Side-chain swaps in a minibinder against FtsE

A lone tryptophan sits on a helix beside a stretch of largely hydrophobic strands in FtsE, the cell division ATP-binding protein from Pseudomonadota. This surface is the site for a 73-residue minibinder. Every structure and every change in binding described here comes from computation, and none has been measured.

Target sequence: MVNGQNLTALRRSAMPHVRRHFGMVFQDQKLLFDRCALDNVLLPLQIAGLPHREAVRRGRAALDKVGLLAREKANPIALSGGEQQRLAIARAVVNRPTVLIADEPTGNLDSESAAEILEIFADFHRVGVTVVVATHDQTWIERYHPNVLRLDRGRVVV

Starting binder sequence: SKKKYAHAPKKGKLYFYEYDPEKETLTPLFSIPIDENANIGILPSKKSGFAPLEIEIDDDLNPKIIKKRKSNQ

Predicted complex (target, then binder):
Amino acid sequence: MVNGQNLTALRRSAMPHVRRHFGMVFQDQKLLFDRCALDNVLLPLQIAGLPHREAVRRGRAALDKVGLLAREKANPIALSGGEQQRLAIARAVVNRPTVLIADEPTGNLDSESAAEILEIFADFHRVGVTVVVATHDQTWIERYHPNVLRLDRGRVVV
Amino acid sequence: SKKKYAHAPKKGKLYFYEYDPEKETLTPLFSIPIDENANIGILPSKKSGFAPLEIEIDDDLNPKIIKKRKSNQ
Repeated sequence: MVNGQNLTALRRSAMPHVRRHFGMVFQDQKLLFDRCALDNVLLPLQIAGLPHREAVRRGRAALDKVGLLAREKANPIALSGGEQQRLAIARAVVNRPTVLIADEPTGNLDSESAAEILEIFADFHRVGVTVVVATHDQTWIERYHPNVLRLDRGRVVV
Repeated sequence: SKKKYAHAPKKGKLYFYEYDPEKETLTPLFSIPIDENANIGILPSKKSGFAPLEIEIDDDLNPKIIKKRKSNQ
């Protein structure tokens, strides 16, 4: 018998149900520079088929939760690195996921901006979201005391 | 008896699973790339159904549940 279940072959048709439960933030944010901040946040809602007026209402609420509502009409190129990260978080949470996953979300930020971003993740945890952060930033561990899996050359160190 | 979510690192990725505690089955969901020397910090919430379940993935990508080491430390 083949001993492997090939996770890289996870099919797209199985992902739509999973996507609604997970919000994802990556170091490479994949922001769309052909549209404003709000329009970036609306994308997951438009794909889900929400009417435009409802999508705008939810998108503005998500921007407000990350402190970026005042910049809703700005093009992402005009945003600071920290503001671009807030935008990526707003897009990740606009569908109200129950799990928020981030890979090195502060790797390109100065220490003060990084601390602000980590506090946003902690805020989502306080309202019932499971937060998973993969990072080298010790502030996450030292300040928020999460459950930690430490990796050394890809292995969990127990 | 709610289904829960679990994860495990392997070969530069963090794999996520749906865990059914009644059937004791792990259904693969997706993976994300991670640095092999990263710390993965988890703030779990009961509302999200995230389980603190330890699993490992062998070289053929087969998952299995790990029982914790017997220790009183």

In the starting model, the binder's fourth strand, Asn39 to Leu43, makes backbone hydrogen bonds with target Val131, Val133 and Thr135 on one side and Asn147 and Leu149 on the other. Its third strand lies against target Val18, Phe22, Met24 and Phe26. Each step makes one or more swaps in the working design, meaning the best design so far.

Step 1 swaps in Ile42Asn, Ser48Gln and Phe50His, and our model estimates that they sharply diminish binding. Binder Ile42 had rested on target Val132, while Ser48 and Phe50 in the following loop covered target Thr98, Thr130 and Val132. The variant cannot be placed reliably and is dropped. Making two hydrophobic side chains polar is a plausible cause, though no swap is tested alone.

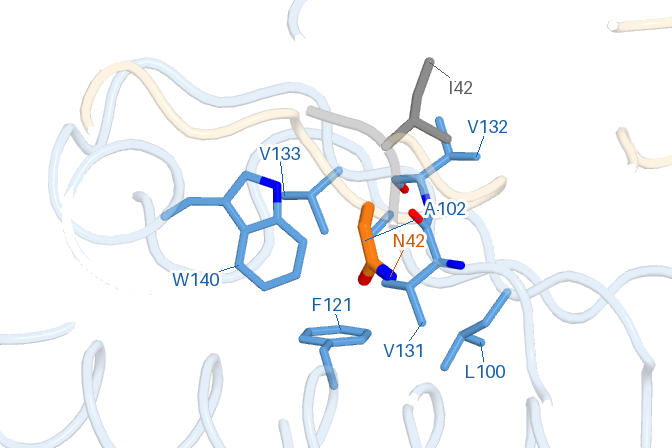
Ile42Asn, laid onto the earlier pose near target Val131, Val132 and Val133, with the old side chain gray, the new one orange and target residues blue. Only one of the repeated predictions is pictured each time, with dashes for its possible hydrogen bonds; the discussion ignores those that don't recur across predictions.

In step 2, as a result of His7Val, Pro9Gln and Arg69Phe, predicted affinity increases greatly. On the binder's first strand, His7 had leaned on target Leu149, and Pro9 on target Leu151 and Val156. Their replacements only graze that area, and binder Phe69 just reaches target Val158. Elsewhere, binder Ala38 settles onto target Ala134 and Thr135, while binder Ile32 and Ile34 lose packing. These contacts do not readily explain so large a gain. All three swaps enter the working design.

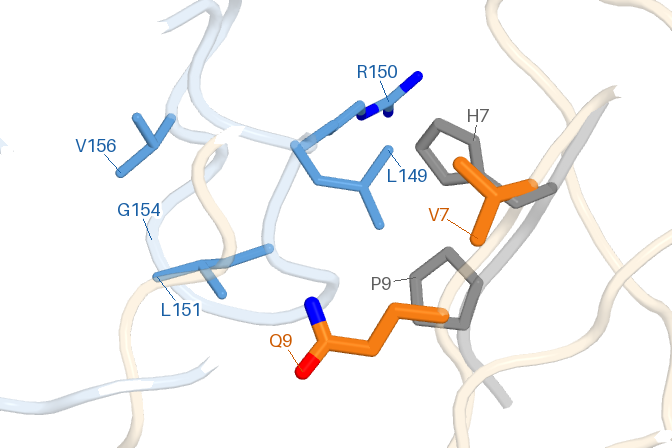
Pro9Gln and His7Val beside target Leu149, Arg150, Leu151 and Val156.

Step 3 brings Phe30Tyr, Ala38Ser and Ser48Asp, and predicted affinity is diminished versus the working design. Binder Phe30 had contacted target Arg11, Phe22, Met24 and Ile101, whereas tyrosine meets only Val18 and Met24, perhaps because its hydroxyl suits this greasy patch poorly. Binder Ser38 adds a hydrogen bond to target Glu104, but Asp48 gives up the hold on target Thr98 and Thr130. None of the swaps is kept.

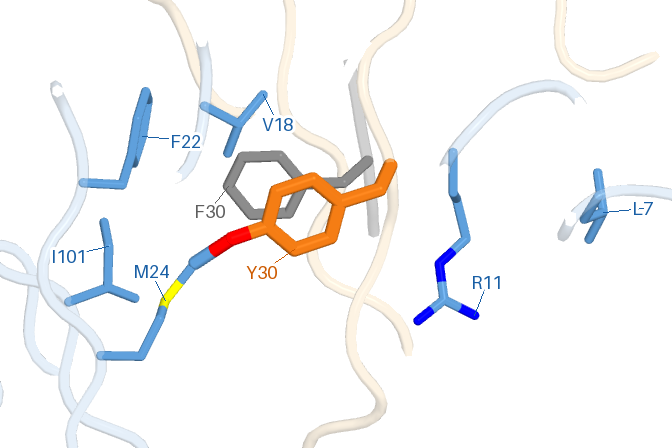
Phe30Tyr among target Val18, Phe22, Met24 and Ile101.

Step 4 is Ile40Tyr alone, and modelled binding strength seems far lower than for the working design. This fourth-strand residue keeps its backbone bond to target Leu149 and its contact with Ala134, but its side chain moves from target Leu149 to Leu151. Nearby, binder Ala38 comes away from target Ala134 and Thr135. The larger ring probably fits badly between the target's strands, and isoleucine stays.

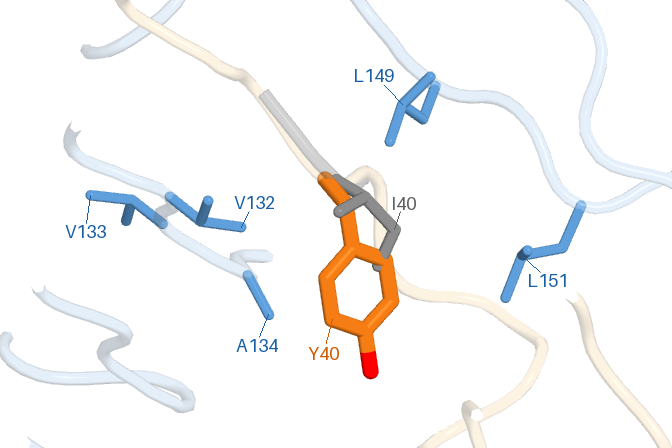
Ile40Tyr near target Ala134, Leu149 and Leu151.

In step 5, the Phe69Met variant of the working design is predicted to be about as effective a binder. The loop residue loses its faint contact with target Val158, and binder Leu53 picks up target Val156. The ring appears to matter little at this stage, but with nothing gained, Phe69 remains.

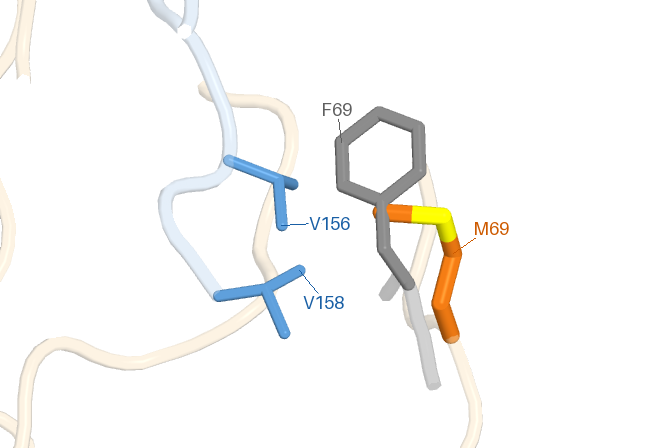
Phe69Met near target Val156 and Val158.

Step 6, with Asn39Glu, Ser45Pro and Glu54Leu, is computed to be roughly affinity-preserving. Binder Glu39 keeps the backbone bond to target Thr135 and trades packing against Ile141 for a hydrogen bond to Gln138. Binder Pro45, lacking both a hydroxyl and an amide hydrogen, loses the serine's bonds to target Gly128 and Thr130 and meets Val158 instead. Binder Leu54 brushes target Gly154 and Arg155. New backbone bonds from the binder's first strand to target Arg155 and Val157 may offset the losses. The working design is unchanged.

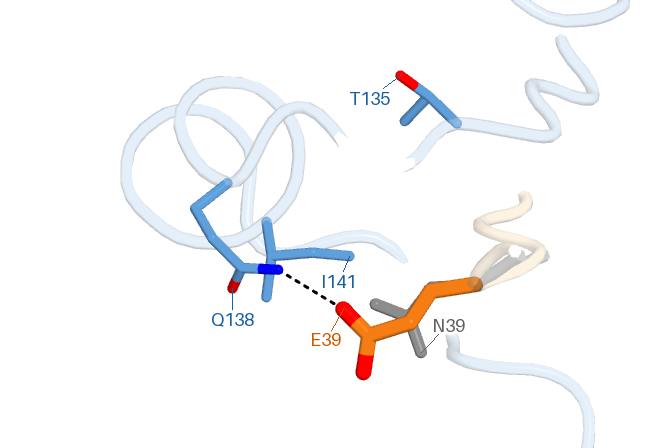
Asn39Glu beside target Thr135, Gln138 and Ile141.

Step 7 combines Pro33Tyr, Ile42Val and Phe69Met, which our model estimates to diminish binding greatly. No dependable pose emerges, and the set is discarded. Since Phe69Met was neutral alone, suspicion falls on the other swaps. Valine shortens a side chain that reached target Val132 and Leu149, and tyrosine adds bulk where binder Pro33 only skimmed target Asp103.

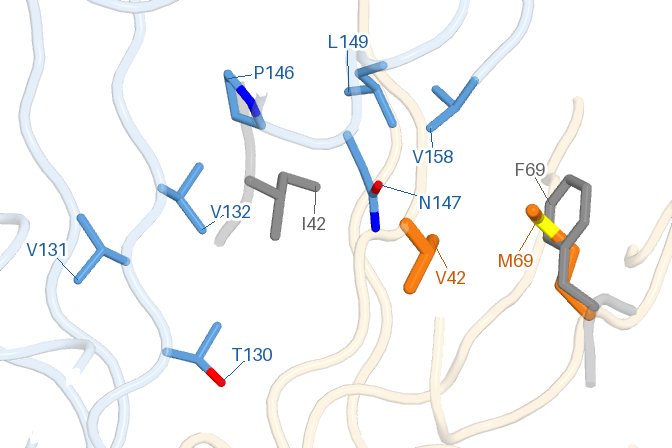
Ile42Val and Phe69Met, laid onto the earlier pose, with target Val132, Leu149 and Val158.

In step 8, as a result of Tyr5Asn, Ala8Arg and Leu29His, expected affinity decreases. Binder Tyr5 had lain against target His21 and Phe22, while asparagine makes only glancing contact with Phe22 and Val99. Binder Arg8 gains hydrogen bonds to the backbone of target Asp152 and Arg153. Binder His29 still covers target Val18 and Phe22, but a polar ring may serve that patch less well than leucine. The swaps are left behind.

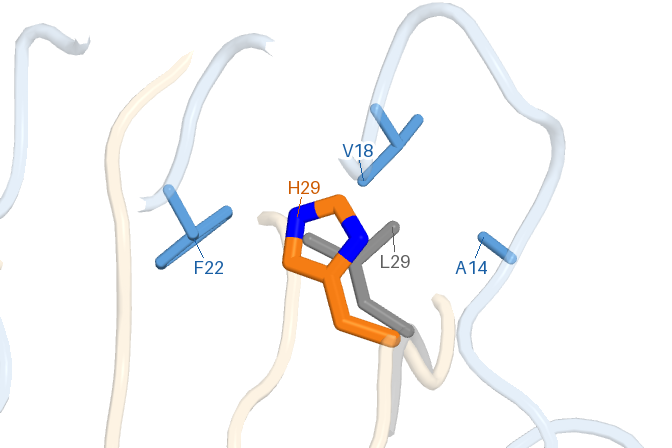
Leu29His facing target Ala14, Val18 and Phe22.

Step 9 brings Tyr5Ala, Pro33Phe and Phe50Val, and predicted affinity is much diminished versus the working design. The variant has no trustworthy pose to inspect and is dropped. It removes the binder ring that met target Val99 and Thr130 and again puts an aromatic in place of the third-strand proline. Either could be costly, but the effects cannot be separated.

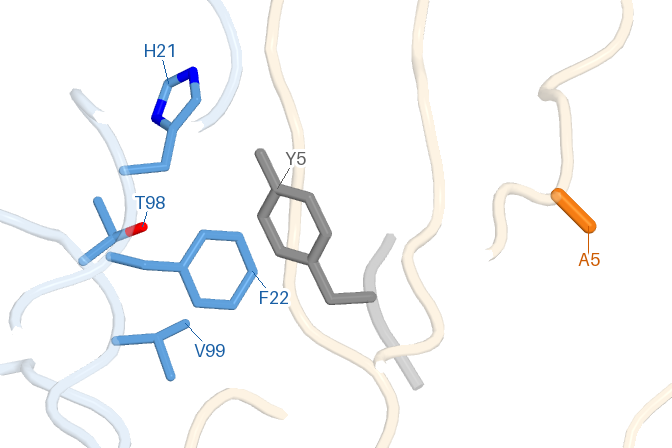
Tyr5Ala, laid onto the earlier pose, near target His21, Phe22 and Val99.

Step 10 makes Ile32Phe, Gly41Asn and Ile66Ser, and modelled binding strength seems higher than for the working design. Binder Phe32 sits against target Ile101, which isoleucine hardly reached. Binder Asn41 keeps the backbone pairing with target Val133, adds a side-chain bond to that backbone and touches target Ile141. Binder position 66 has no lasting target contact before or after. The pose shifts, so that binder Gln9 bonds to the backbone of target Arg153 and Gly154 while binder Ile40 leaves target Leu149. Fuller packing and the new bonds may both help, and all three swaps carry forward.

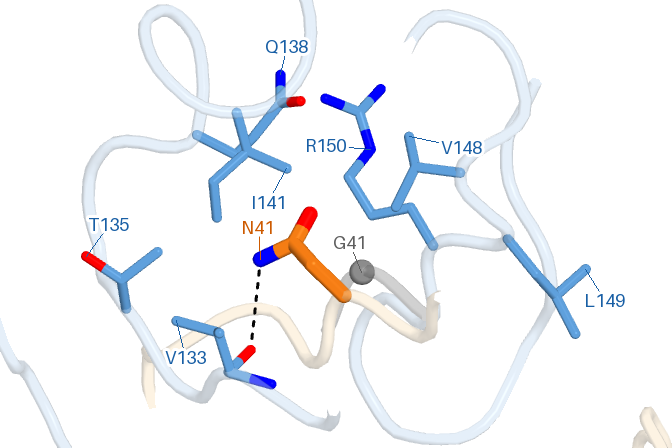
Gly41Asn among target Val133, Thr135 and Ile141.

In step 11, the variant with Leu29Asp, Asn37Thr and Ser45Asp is predicted to be a much weaker binder than the working design. Binder Asp29 all but loses target Val18 and Phe22, as might be expected of a charge facing a hydrophobic surface. Binder Asp45 stays against target Gly128 but forfeits the hydrogen bonds to it and to Thr130. Binder Thr37 gains a bond to target His136, evidently too little to compensate. The set is rejected.

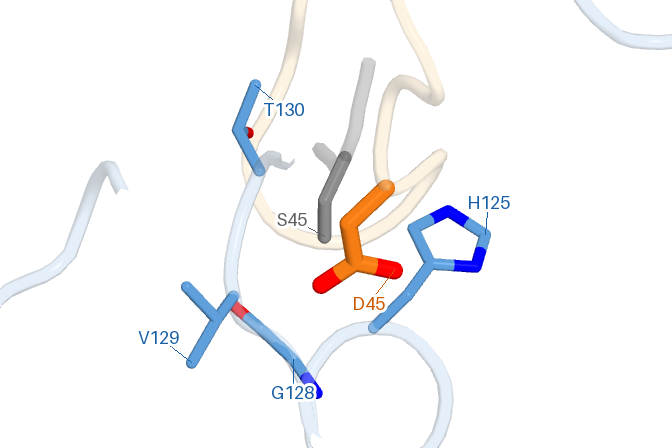
Ser45Asp beside target His125, Gly128 and Thr130.

Step 12, with Ser45Met, Lys47Ser and Ile55Ala, is computed to be strongly affinity-lowering. Binder Met45 retains the backbone bond to target Thr130 but loses the serine's bond to Gly128, and binder Ser47 no longer reaches that glycine. Binder Ile55 had scarcely met target Gly154, so any cost of trimming it may lie within the binder's own fold. The working design stands.

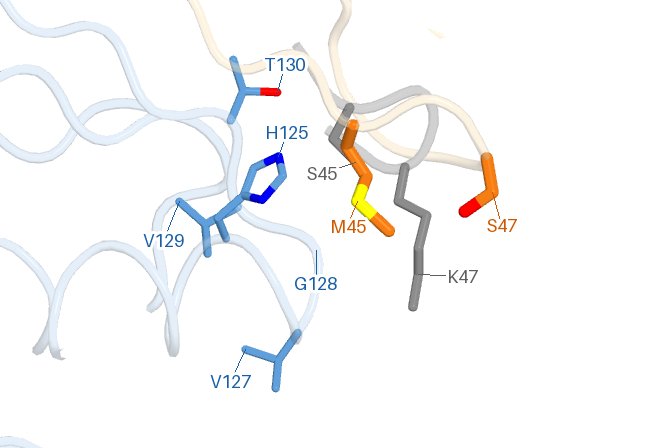
Ser45Met and Lys47Ser near target Val127, Gly128 and Thr130.

Step 13 is Tyr5Ser alone, and our model estimates that it boosts binding. The tyrosine had pressed on target Phe22, whereas serine only brushes Phe22 and Val99. Binder Ser48 gains a bond to the backbone of target Thr98, and binder Asn41 loses its side-chain bond to target Val133. A smaller residue may let the binder loop around Ser48 settle, although the contacts give no firm explanation. Ser5 is kept, and the result suggests that losing the tyrosine was not in itself the trouble in steps 8 and 9.

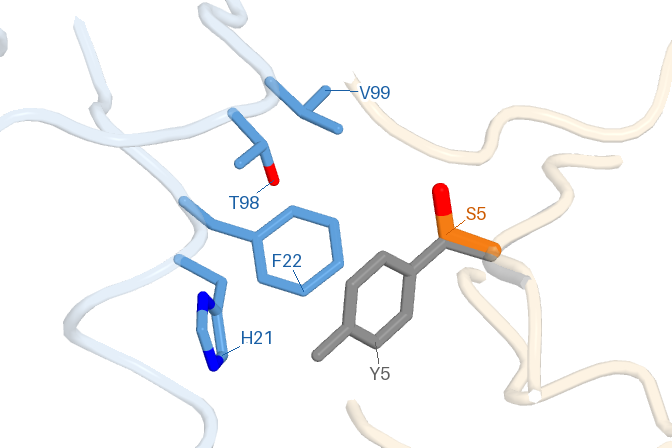
Tyr5Ser near target Phe22, Thr98 and Val99.

In step 14, as a result of Ala38Thr, Ile40Asp and Asn41Met, predicted affinity decreases steeply. The variant finds no reliable placement and is discarded. Aspartate would put a charge where binder Ile40 lay against target Ala134 and Leu151, which makes it the likeliest cause, though the larger side chains at binder positions 38 and 41 may contribute.

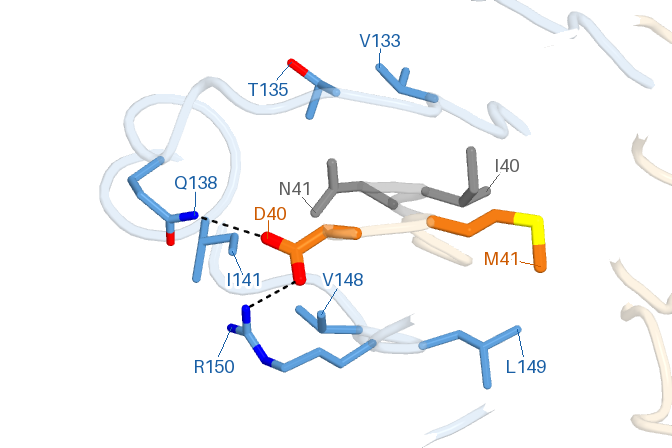
Asn41Met and Ile40Asp with target Val133, Thr135, Ile141 and Leu149.

Step 15 brings only Ile42Thr, and predicted affinity is greatly diminished versus the working design. Binder Ile42 had spanned target Val132, Leu149 and Leu151. Threonine preserves the backbone bond to Leu149, but its side chain reaches only Val132. This position appears to need a full-sized hydrophobic side chain, a reading that also fits the asparagine and valine variants of steps 1 and 7. Isoleucine stays.

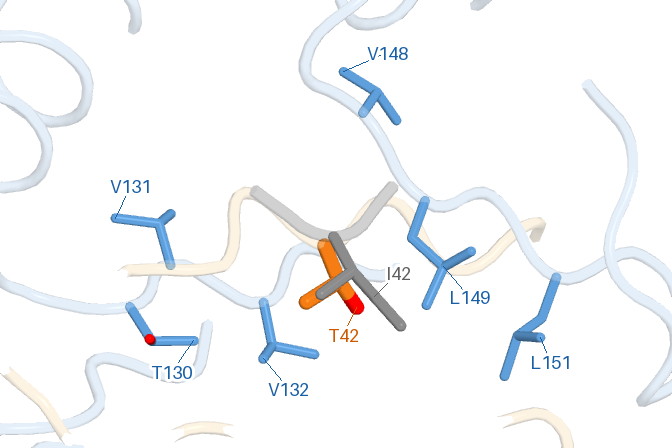
Ile42Thr among target Val132, Leu149 and Leu151.

Step 16 makes Gln9Pro, Phe32Val and Asn37Ser, and modelled binding strength seems far lower than for the working design. Proline cannot supply the hydrogen bonds that binder Gln9 gave the backbone of target Arg153 and Gly154. Binder Phe32 had covered target Met24, Phe26, Ile101 and Asp103, of which valine retains only Met24. Both losses plausibly outweigh a new bond from binder Ser37 to target His136. Nothing is carried forward.

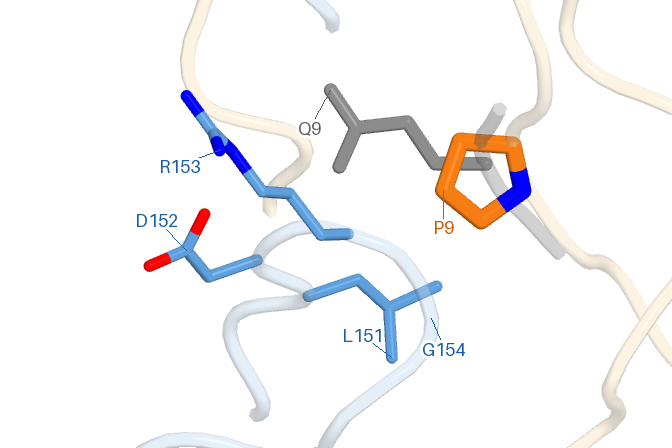
Gln9Pro beside target Asp152, Arg153 and Gly154.

In step 17, the variant with Gln9Pro, Lys10His and Phe32Ile is expected to be a weaker binder than the working design. Binder Pro9 exchanges the glutamine's hydrogen bonds for packing against target Leu149, Leu151 and Val156. Binder Ile32 only grazes target Met24 and Ile101, and binder His10 just reaches target Gly154. New backbone bonds from binder Glu36 to target Arg153 and Gly154 may explain why the loss is milder than in step 16. These swaps are also dropped.

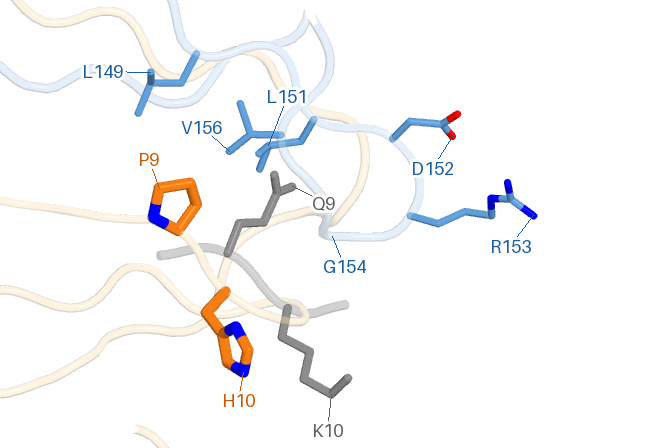
Gln9Pro and Lys10His near target Leu149, Leu151, Gly154 and Val156.

Step 18, with Phe50Thr, Glu56His and Ser66Ala, is computed to be strongly affinity-lowering. Binder position 50 loses its packing against target Thr130, position 56 loses its salt bridge with target Arg155, and position 66 remains out of contact. The pose shifts, and binder Gln9 comes away from target Arg153. Loosening both flanks of the interface probably accounts for the result, and the set is rejected.

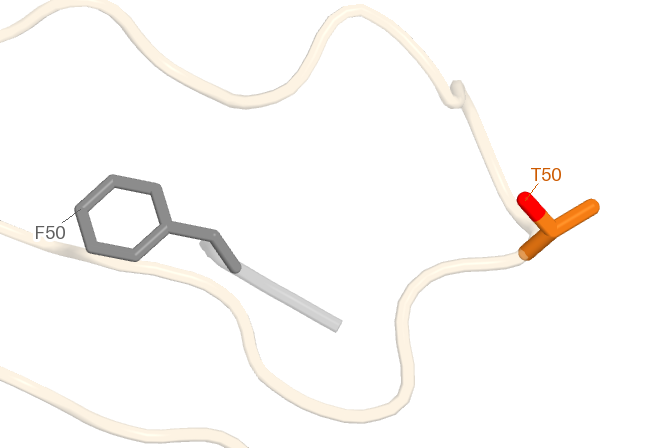
Phe50Thr, with the old binder laid onto the new pose and no target residue close enough to draw.

Step 19 combines Asn39Ile, Asn41Ile and Leu43Phe, which our model estimates to leave binding about the same. All three keep their backbone pairing with the target. Binder Ile41 adds packing against target Thr135, Trp140, Ile141 and Val148, and binder Phe43 reaches target Trp140 while retaining most of the leucine's contacts. Binder Ala38 loses target Thr135. The contacts do not show why the added packing brings no gain, and the swaps are not adopted.

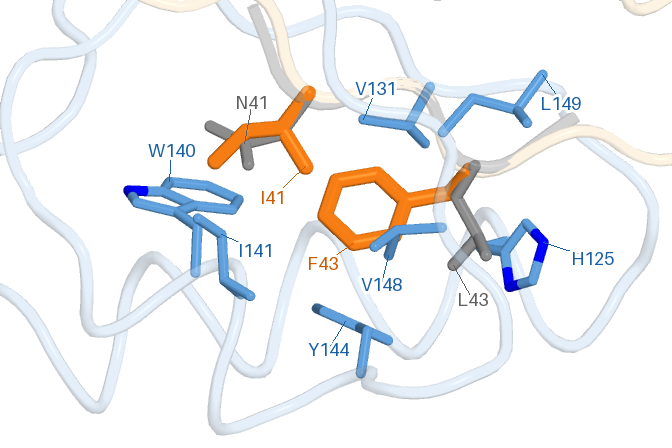
Leu43Phe and Asn41Ile among target His125, Trp140, Ile141 and Tyr144.

The best design overall is the one from step 13, which carries Tyr5Ser, His7Val, Pro9Gln, Ile32Phe, Gly41Asn, Ile66Ser and Arg69Phe. It is predicted to bind far better than the start, and its interface is modelled with confidence.

Final binder sequence: SKKKSAVAQKKGKLYFYEYDPEKETLTPLFSFPIDENANINILPSKKSGFAPLEIEIDDDLNPKISKKFKSNQ

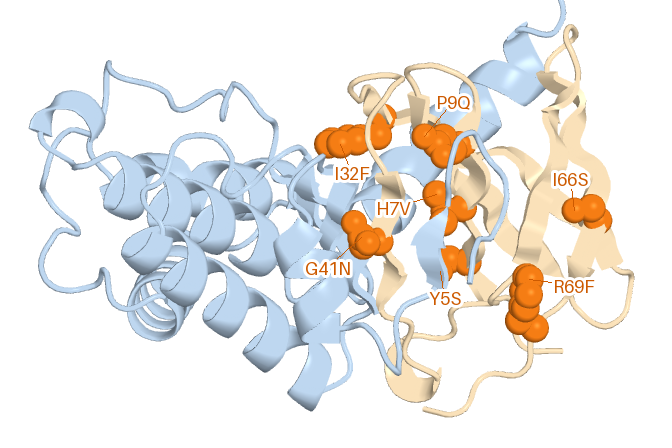
The final complex, with the target pale blue, the binder pale orange and the side chains that differ from the start as orange spheres.

The predictions favor a binder that pairs a strand, here positions 39 to 43, between the target strands carrying Val131 to Thr135 and Leu149 to Leu151. The clearest preference is for isoleucine at binder positions 40 and 42, facing target Val132, Ala134, Leu149 and Leu151. Tyrosine at 40 or threonine at 42 is very costly even with the backbone pairing intact. Binder positions 39, 41 and 43 are more forgiving, and extra packing toward target Trp140 shows no predicted benefit.

Around that strand, the evidence comes mostly from combined swaps and is less certain. It favors binder Leu29, Phe30 and Phe32 over the hydrophobic patch of target Val18, Phe22, Met24, Phe26 and Ile101. It also favors a hydrogen-bond donor at binder position 9 for the backbone of target Arg153 and Gly154, an acid at position 56 for target Arg155, and binder Ser48 and Phe50 by target Thr130. Binder Ser45 bonds to target Gly128, though one variant tolerates proline there, and a single swap shows serine to be preferred over tyrosine at binder position 5. The changes to avoid, on these predictions, are polar or charged groups facing the hydrophobic patches, smaller side chains at binder positions 32, 42 and 50, and possibly aromatics in place of binder Pro33.